# Side-chain changes in a nanobody against FabZ

The target is bacterial 3-hydroxyacyl-[acyl-carrier-protein] dehydratase FabZ.

Target sequence: MPGHPLYDISVIKEILPHRSPFLFVDRVVKFEAGEKITAEKALSFDDFFFAGHFPGNPIMPGVLISEALAQTSGLLLGLTLKETEQSVNQERPIIFFLANVNIKFSTPAKPGETLRLEACLRKKYGRLFFFEVAAYVLNRRIAKGTLALAEGK

Starting nanobody, numbered sequentially along the chain: EVQLVESGGGLVQPGGSLRLSCAASGFTIDEFSMHWVRQAPGKGLEWIGRINLLGYINYAPSLKSLVTISRDNSKNTLYLQMNSLRAEDTATYYCVRRDISFDDDDKLHWGQGTTVTVSS

Folding the sequences together gives this model.
């Protein structure tokens, strides 16, 4: 189904507790349950962080790119739990907390660009989930690294 | 050191059942995506199925009704149950650990294989 997202914002809001202005994922374009996800964030001039970062030279802050990648990683876990009949028994809604971030930033992301957010689940250890993550605009790498999410109670 | 040792192969009659085991060492089996792959004599590799690190299982469509993948974390062992075996199921069966990456740069760790022969 080329040209259509796999999941739109309404599905994302069912999975993630985040809301505007702190929701940084617009759509999911690729998903392999328990393995990989690709999502997107369109960067508008009106996004709140461009006004102050920096006047006359708007650039998405690296810490918010990291948050977008963390939300994408959490979405991989949440979508996987929702779609499987072989998962653990139904439980209360699960919240994931960012436990570790190790990300390098290569080039800036600017208004008018679409940020492609990629996460793959590398390893699970107890309640910790470790991801490789990367962000791109077209073929230009914005960020790459690792992060860990902790399953809340 | 990552090691995967398959066992449970042998001669089985058509229509029979067989359970293959893959004992893992050097890692905990539920922390990685684990796969079964087979190779019939003179043929290429055929993917059978996998259980990923979150416990989700997928099978090759042609084998979905004939095989079951499971694991026993207390024994650090992956299993392949095969039912209604036919001569075409004669193959060497491999256990594979897949280290997933998003650059299509997945690293594979292979076992040595166990041979199943289906013959009357």
């Amino acid at each position: 189904m080329p040209g259509h997202p796999l999941y739109d914002i309404s599905v994302i809001k069912e999975i993630l507790p985040h809301r505007s202005p702190f929701l940084f994922v617009d759509r999911v374009v690729k998903f392999e349950a328990g393995e990989k996800i690709t999502a997107e964030k369109a960067l508008s001039f009106d996004d709140f962080f461009f006004a102050g970062h920096f006047p006359g030279n708007p650039i998405m802050p690296g810490v918010l790119i990291s948050e977008a990648l963390a939300q994408t990683s959490g979405l991989l876990l949440g979508l996987t739990l929702k779609e499987t009949e072989q998962s653990v028994n139904q439980e209360r809604p699960i919240i994931f907390f960012l436990a570790n971030v190790n990300i390098k930033f290569s080039t800036p992301a600017k208004p008018g660009e679409t940020l492609r957010l990629e996460a793959c689940l590398r390893k699970k250890y107890g309640r910790l989930f470790f991801f490789e993550v990367a962000a791109y605009v077209l073929n230009r790498r914005i960020a790459k690294g690792t992060l860990a999410l902790a399953e809340g109670k | 050191e990552v090691q995967l040792v398959e066992s449970g192969g042998g001669l089985v009659q058509p229509g029979g059942s067989l359970r293959l085991s893959c004992a893992a060492s050097g890692f905990t089996i539920d922390e990685f995506s684990m796969h079964w792959v087979r190779q019939a004599p003179g043929k290429g590799l055929e993917w059978i199925g996998r259980i990923n690190l979150l416990g989700y299982i997928n099978y090759a469509p042609s084998l979905k009704s004939l095989v079951t993948i499971s694991r026993d974390n207390s024994k650090n062992t992956l299993y392949l149950q095969m039912n209604s075996l036919r001569a075409e199921d004669t193959a060497t069966y491999y256990c594979v650990r897949r280290d997933i990456s998003f650059d299509d740069d997945d690293k594979l760790h292979w076992g040595q294989g166990t041979t199943v022969t289906v013959s009357s």

All structures and binding effects here come from computation rather than measurement.

## L53I and Y56T

Q: Do L53I and Y56T, in CDR2, make a better or a worse binder?

A: Neither; predicted binding stays comparable. Binder I53 keeps leucine's contacts with target L121 and K123 and adds K124. Binder T56 loses tyrosine's hydrogen bond to the target's T80 backbone and only grazes that helix. Gains and losses may cancel, and the start remains the running best.

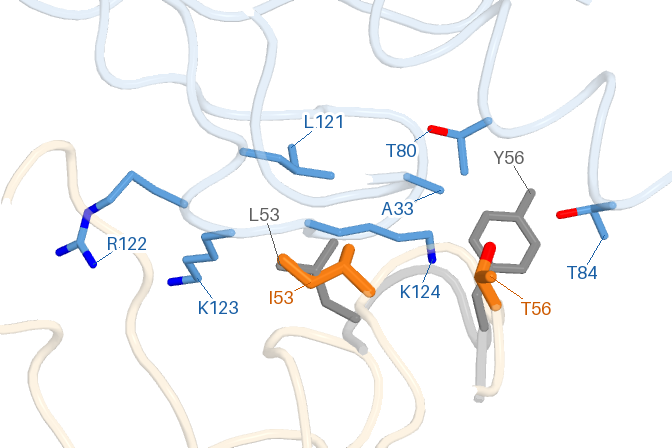
L53I and Y56T near target T80, T84, L121 and K124, with old side chains gray, new ones orange and target residues blue. These views use one predicted model apiece and draw its polar contacts as dashes; the text counts only contacts that most of the models share.

## Y56I

Q: Is Y56I a poorer binder than the running best?

A: No, it is predicted to bind better. Isoleucine gives up the hydrogen bond to target T80 but still rests against T84. A compact hydrophobic side chain may suit this helical surface better than a long aromatic one. Y56I is carried forward.

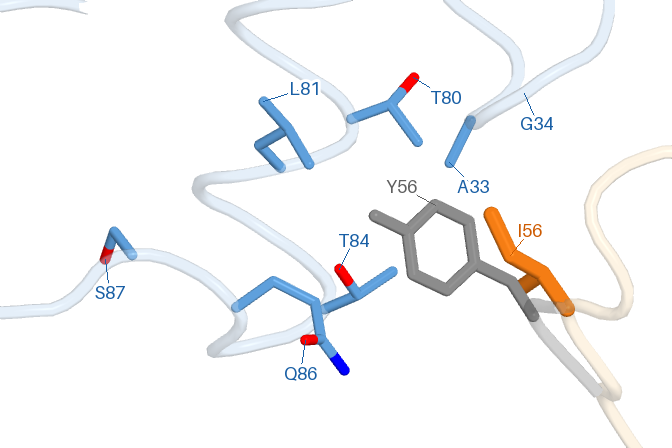
Y56I beside target A33, T80 and T84.

## N52R and L53Q

Q: Is the design with N52R and L53Q worth pursuing?

A: No, its predicted binding is far worse. Beforehand, binder N52 hydrogen-bonds to the target's A33 backbone, and binder L53 lies against target L121 and R122. Afterwards, the nanobody cannot be placed reliably, so contacts cannot show which change is responsible.

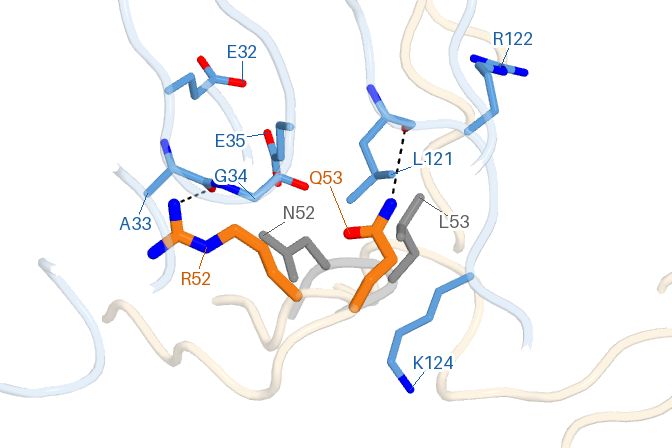
N52R and L53Q with target A33, E35, L121 and R122.

## L53Y

Q: Would you expect L53Y to loosen the binder's hold?

A: Yes, the modelled hold loosens greatly, and no dependable binding arrangement emerges. Leucine's place against target L121 and R122 may be too confined for an aromatic ring.

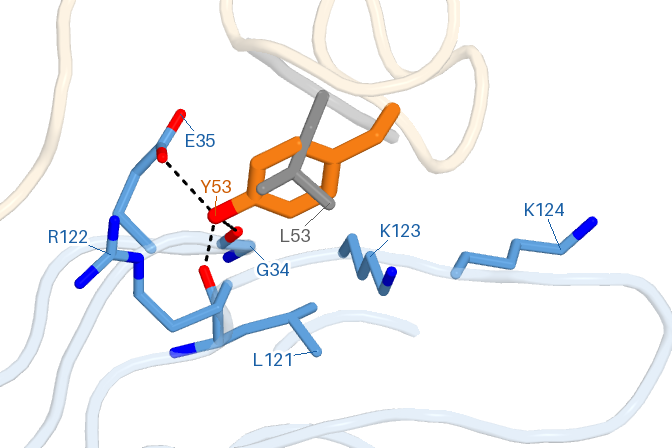
L53Y near target L121, R122 and K124.

## I56N and F102Y

Q: How does the design with I56N and F102Y fare against the running best?

A: It fares worse in the prediction. Binder N56 still touches target T84, though with a polar amide. In CDR3, Y102 gains a hydrogen bond to target K144 but loses phenylalanine's contacts with E118, A119 and V133. Poorer packing at either position could be responsible.

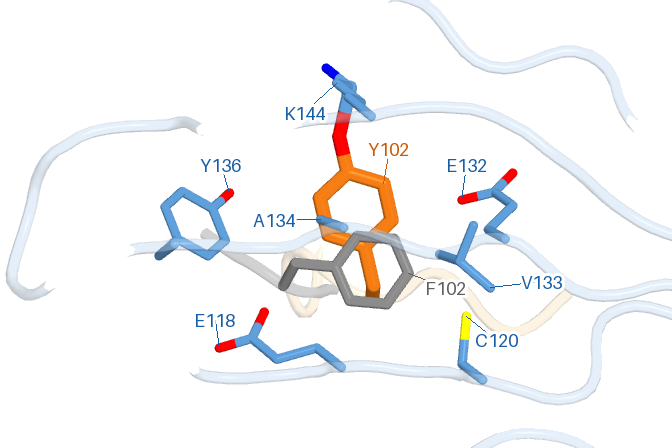
F102Y among target C120, E132, A134 and K144.

## I100V

Q: Does I100V turn this into a better or a worse binder?

A: A better binder, as computed. Valine keeps isoleucine's packing against target E35 and K36 and its backbone hydrogen bond to R122, while dropping contact with C120. Binder D103 trades a hydrogen bond to target Y136 for links to R116 and E118, and binder R98 loses its salt bridge to target E35. The smaller side chain may let CDR3 settle more comfortably. I100V joins Y56I in the running best.

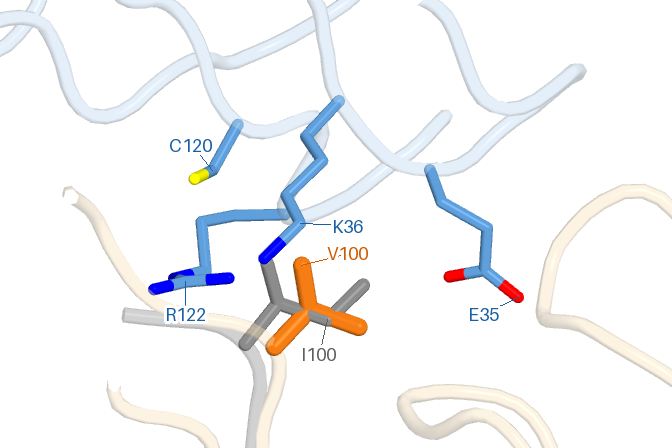
I100V with target E35, K36, C120 and R122.

## S101E and D104I

Q: Do S101E and D104I give a poorer binder than the running best?

A: Yes, a poorer binder is predicted. Binder position 101 keeps its backbone hydrogen bond to target K36. At 104, aspartate's salt bridges to target K30 and K36 vanish, and isoleucine finds no lasting contact. A hydrophobic group probably suits these lysines poorly, although S101E may also contribute.

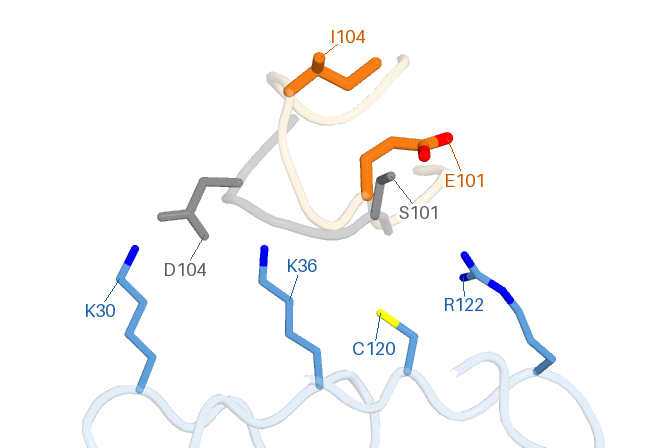
S101E and D104I near target K30 and K36.

## F102Y and D103N

Q: Is the design with F102Y and D103N worth pursuing?

A: Yes, it is expected to bind better. The binder's ring at 102 exchanges target C120 and E132 for Y136 and K144. Binder N103 replaces the salt bridge to target R116 with a hydrogen bond and touches Y136. It also removes a negative charge beside target E118, plausibly easing repulsion. Both changes are carried forward.

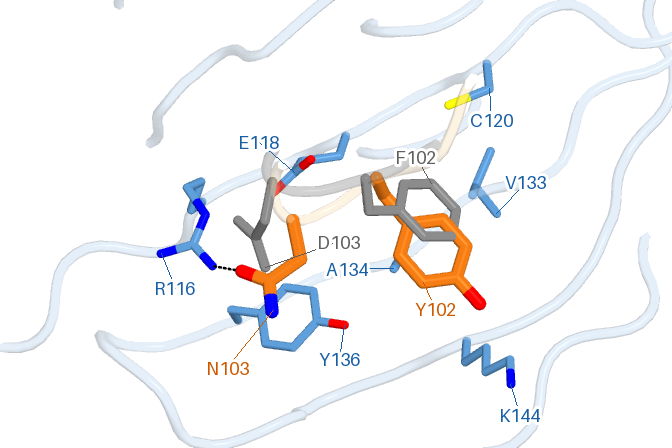
F102Y and D103N with target R116, E118, Y136 and K144.

## Y102F

Q: Would you expect Y102F to loosen the hold on the target?

A: No, the predicted hold is about the same. Phenylalanine covers tyrosine's patch and adds target C120 and E132. The hydroxyl seems dispensable, which points to D103N as the main source of the preceding gain. The running best keeps Y102.

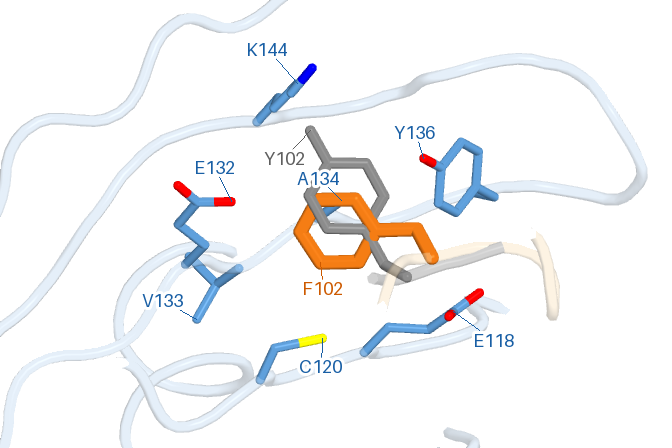
Y102F against target E118, V133, A134 and Y136.

## D104W

Q: How does D104W fare compared with the running best?

A: It is predicted to fare far worse. Tryptophan replaces the salt bridge to target K30 with packing against K30, K36 and I37 and hydrogen bonds to T38 and E118. Meanwhile, binder N103 loses its bond to target R116, and binder Y102 leaves target V133. Accommodating the large ring may unsettle its neighbours.

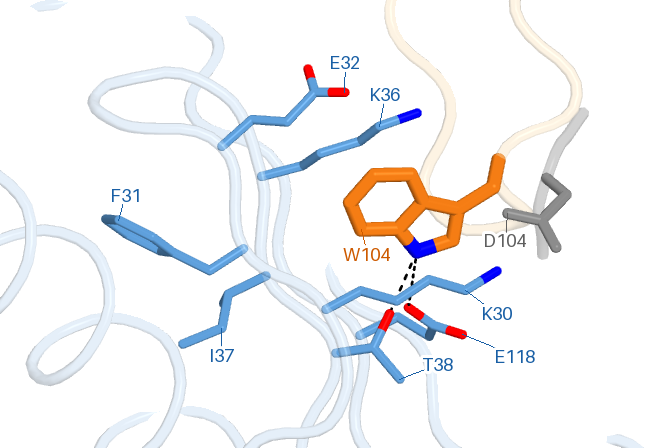
D104W among target K30, K36, T38 and E118.

## N52M and Y102F

Q: Do N52M and Y102F make a better or a worse binder?

A: A far worse binder, by prediction. Methionine loses asparagine's hydrogen bond to the target's A33 backbone. The nanobody shifts, and its S33 loses a hydrogen bond to target E35, though its F102 still lies on the target's strands. Since Y102F alone is tolerated, N52M is the likely cause.

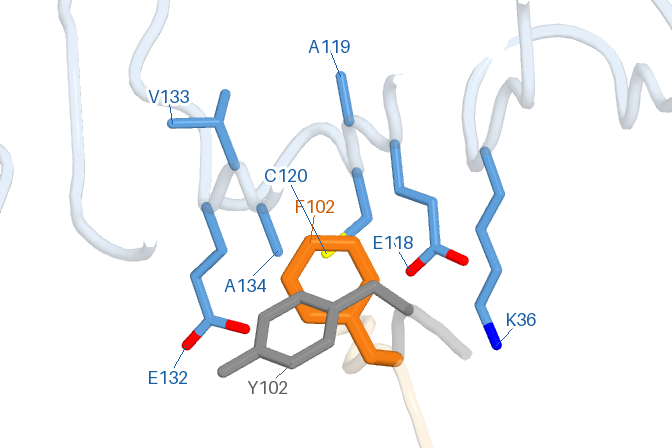
Y102F with target E118, C120, E132 and A134.

## V100I and N103L

Q: Is the design with V100I and N103L a poorer binder than the running best?

A: Yes, its computed binding is much poorer. Binder I100 keeps valine's contacts, but L103 abandons target R116, E118 and Y136 for E132 and K144. Leucine's side chain cannot hydrogen-bond like an amide, which may explain the loss, although the changes are not separated.

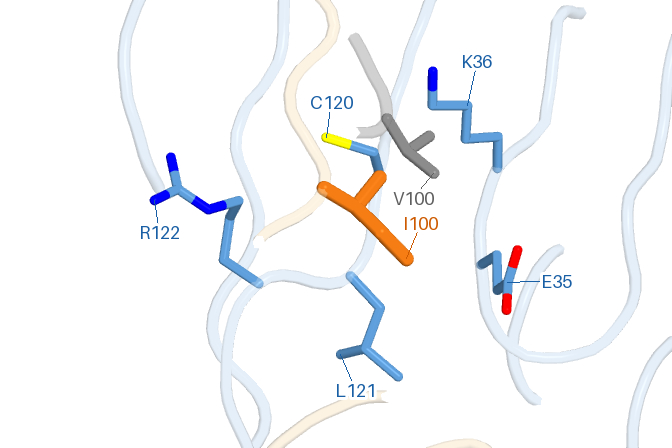
V100I beside target E35, K36, C120 and R122.

## D104N

Q: Is D104N worth pursuing?

A: Not for binding, which is predicted to stay about level. Asparagine loses the salt bridge and merely brushes target K30. That charge pair therefore seems inessential when the replacement is small and polar. The running best keeps D104.

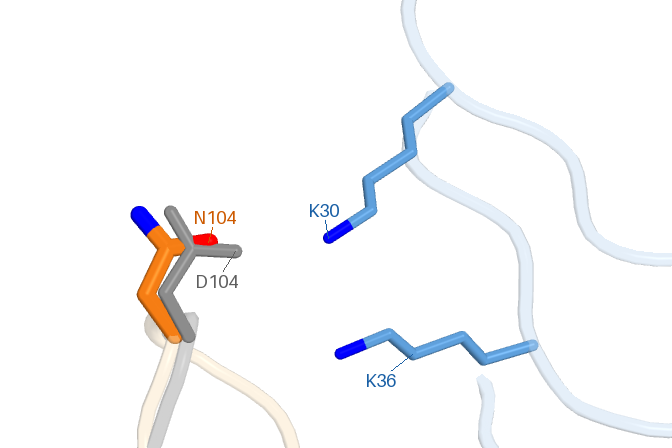
D104N near target K30 and K36.

## V100I and S101G

Q: Would you expect V100I and S101G to loosen the binder's hold?

A: Yes, the modelled hold loosens. Binder I100 retains valine's contacts, while G101 loses serine's backbone hydrogen bond to target K36. Glycine may make the loop too flexible, but V100I also reverses an earlier favorable change.

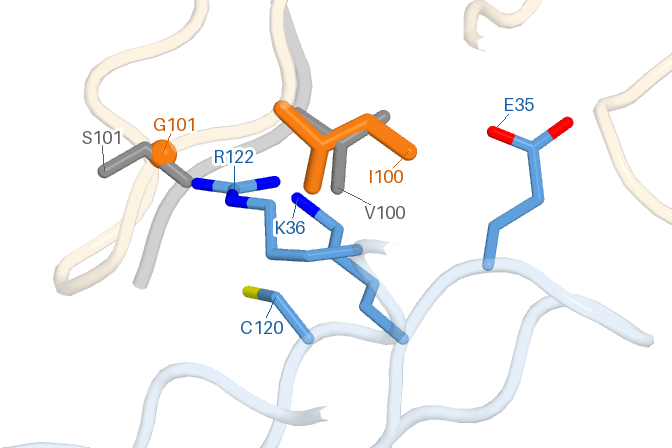
V100I and S101G with target E35, K36 and R122.

## V100P and Y102L

Q: How does the design with V100P and Y102L fare against the running best?

A: It fares far worse in the prediction. Proline, which lacks a backbone NH, loses valine's hydrogen bond to target R122 and its packing against E35 and K36. Binder L102 still contacts the strands, but binder N103 loses target R116, E118 and Y136. Either change could be distorting CDR3.

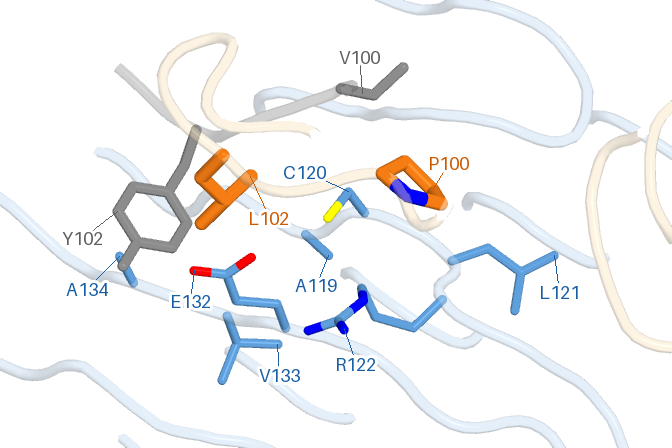
V100P and Y102L near target C120, R122, E132 and A134.

## D104Y

Q: Does D104Y make a better or a worse binder?

A: A worse binder is predicted. Tyrosine gives up the salt bridge and scarcely reaches target K30. Asparagine loses that bridge without penalty, so bulk is the likelier problem, though the contacts do not show how.

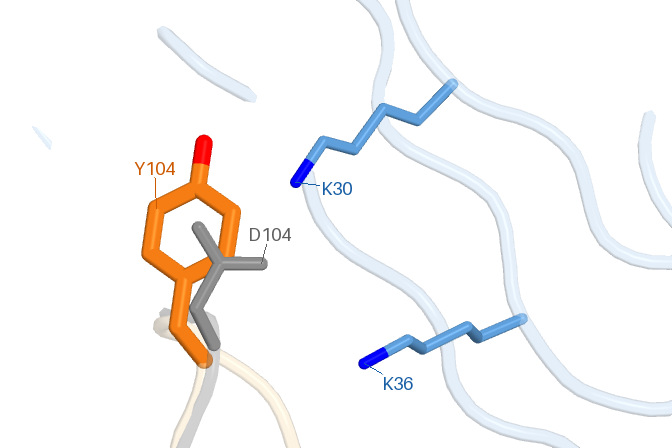
D104Y beside target K30 and K36.

## The overall best design

The best design carries Y56I, I100V, F102Y and D103N. It is predicted to bind far better than the start, with a confidently modelled interface.

Final sequence: EVQLVESGGGLVQPGGSLRLSCAASGFTIDEFSMHWVRQAPGKGLEWIGRINLLGIINYAPSLKSLVTISRDNSKNTLYLQMNSLRAEDTATYYCVRRDVSYNDDDKLHWGQGTTVTVSS

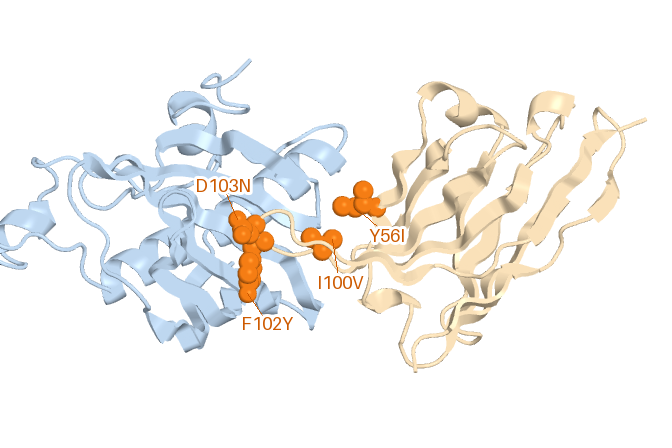
The whole final complex, with the target pale blue, the binder pale orange and side chains that differ from the start as orange spheres.

## What FabZ wants from a binder

In the binder's CDR2, the predictions favor N52 bonding to the target's A33 backbone, with medium aliphatic side chains at 53 against target L121 and at 56 against target T84. Nearby, binder S33 and R50 engage target E35.

In CDR3, they favor valine at 100 and serine at 101, making backbone hydrogen bonds to target R122 and K36. Binder 102 accepts phenylalanine or tyrosine across the strands around target A134. Binder 103 does best with a neutral amide between target R116 and E118, and 104 with a small polar side chain near target K30.

The predictions disfavor long side chains at binder 52, tyrosine at 53 and bulky residues at 104. Proline at 100, glycine at 101 and leucine at 103 also look risky, though each appears only alongside another change.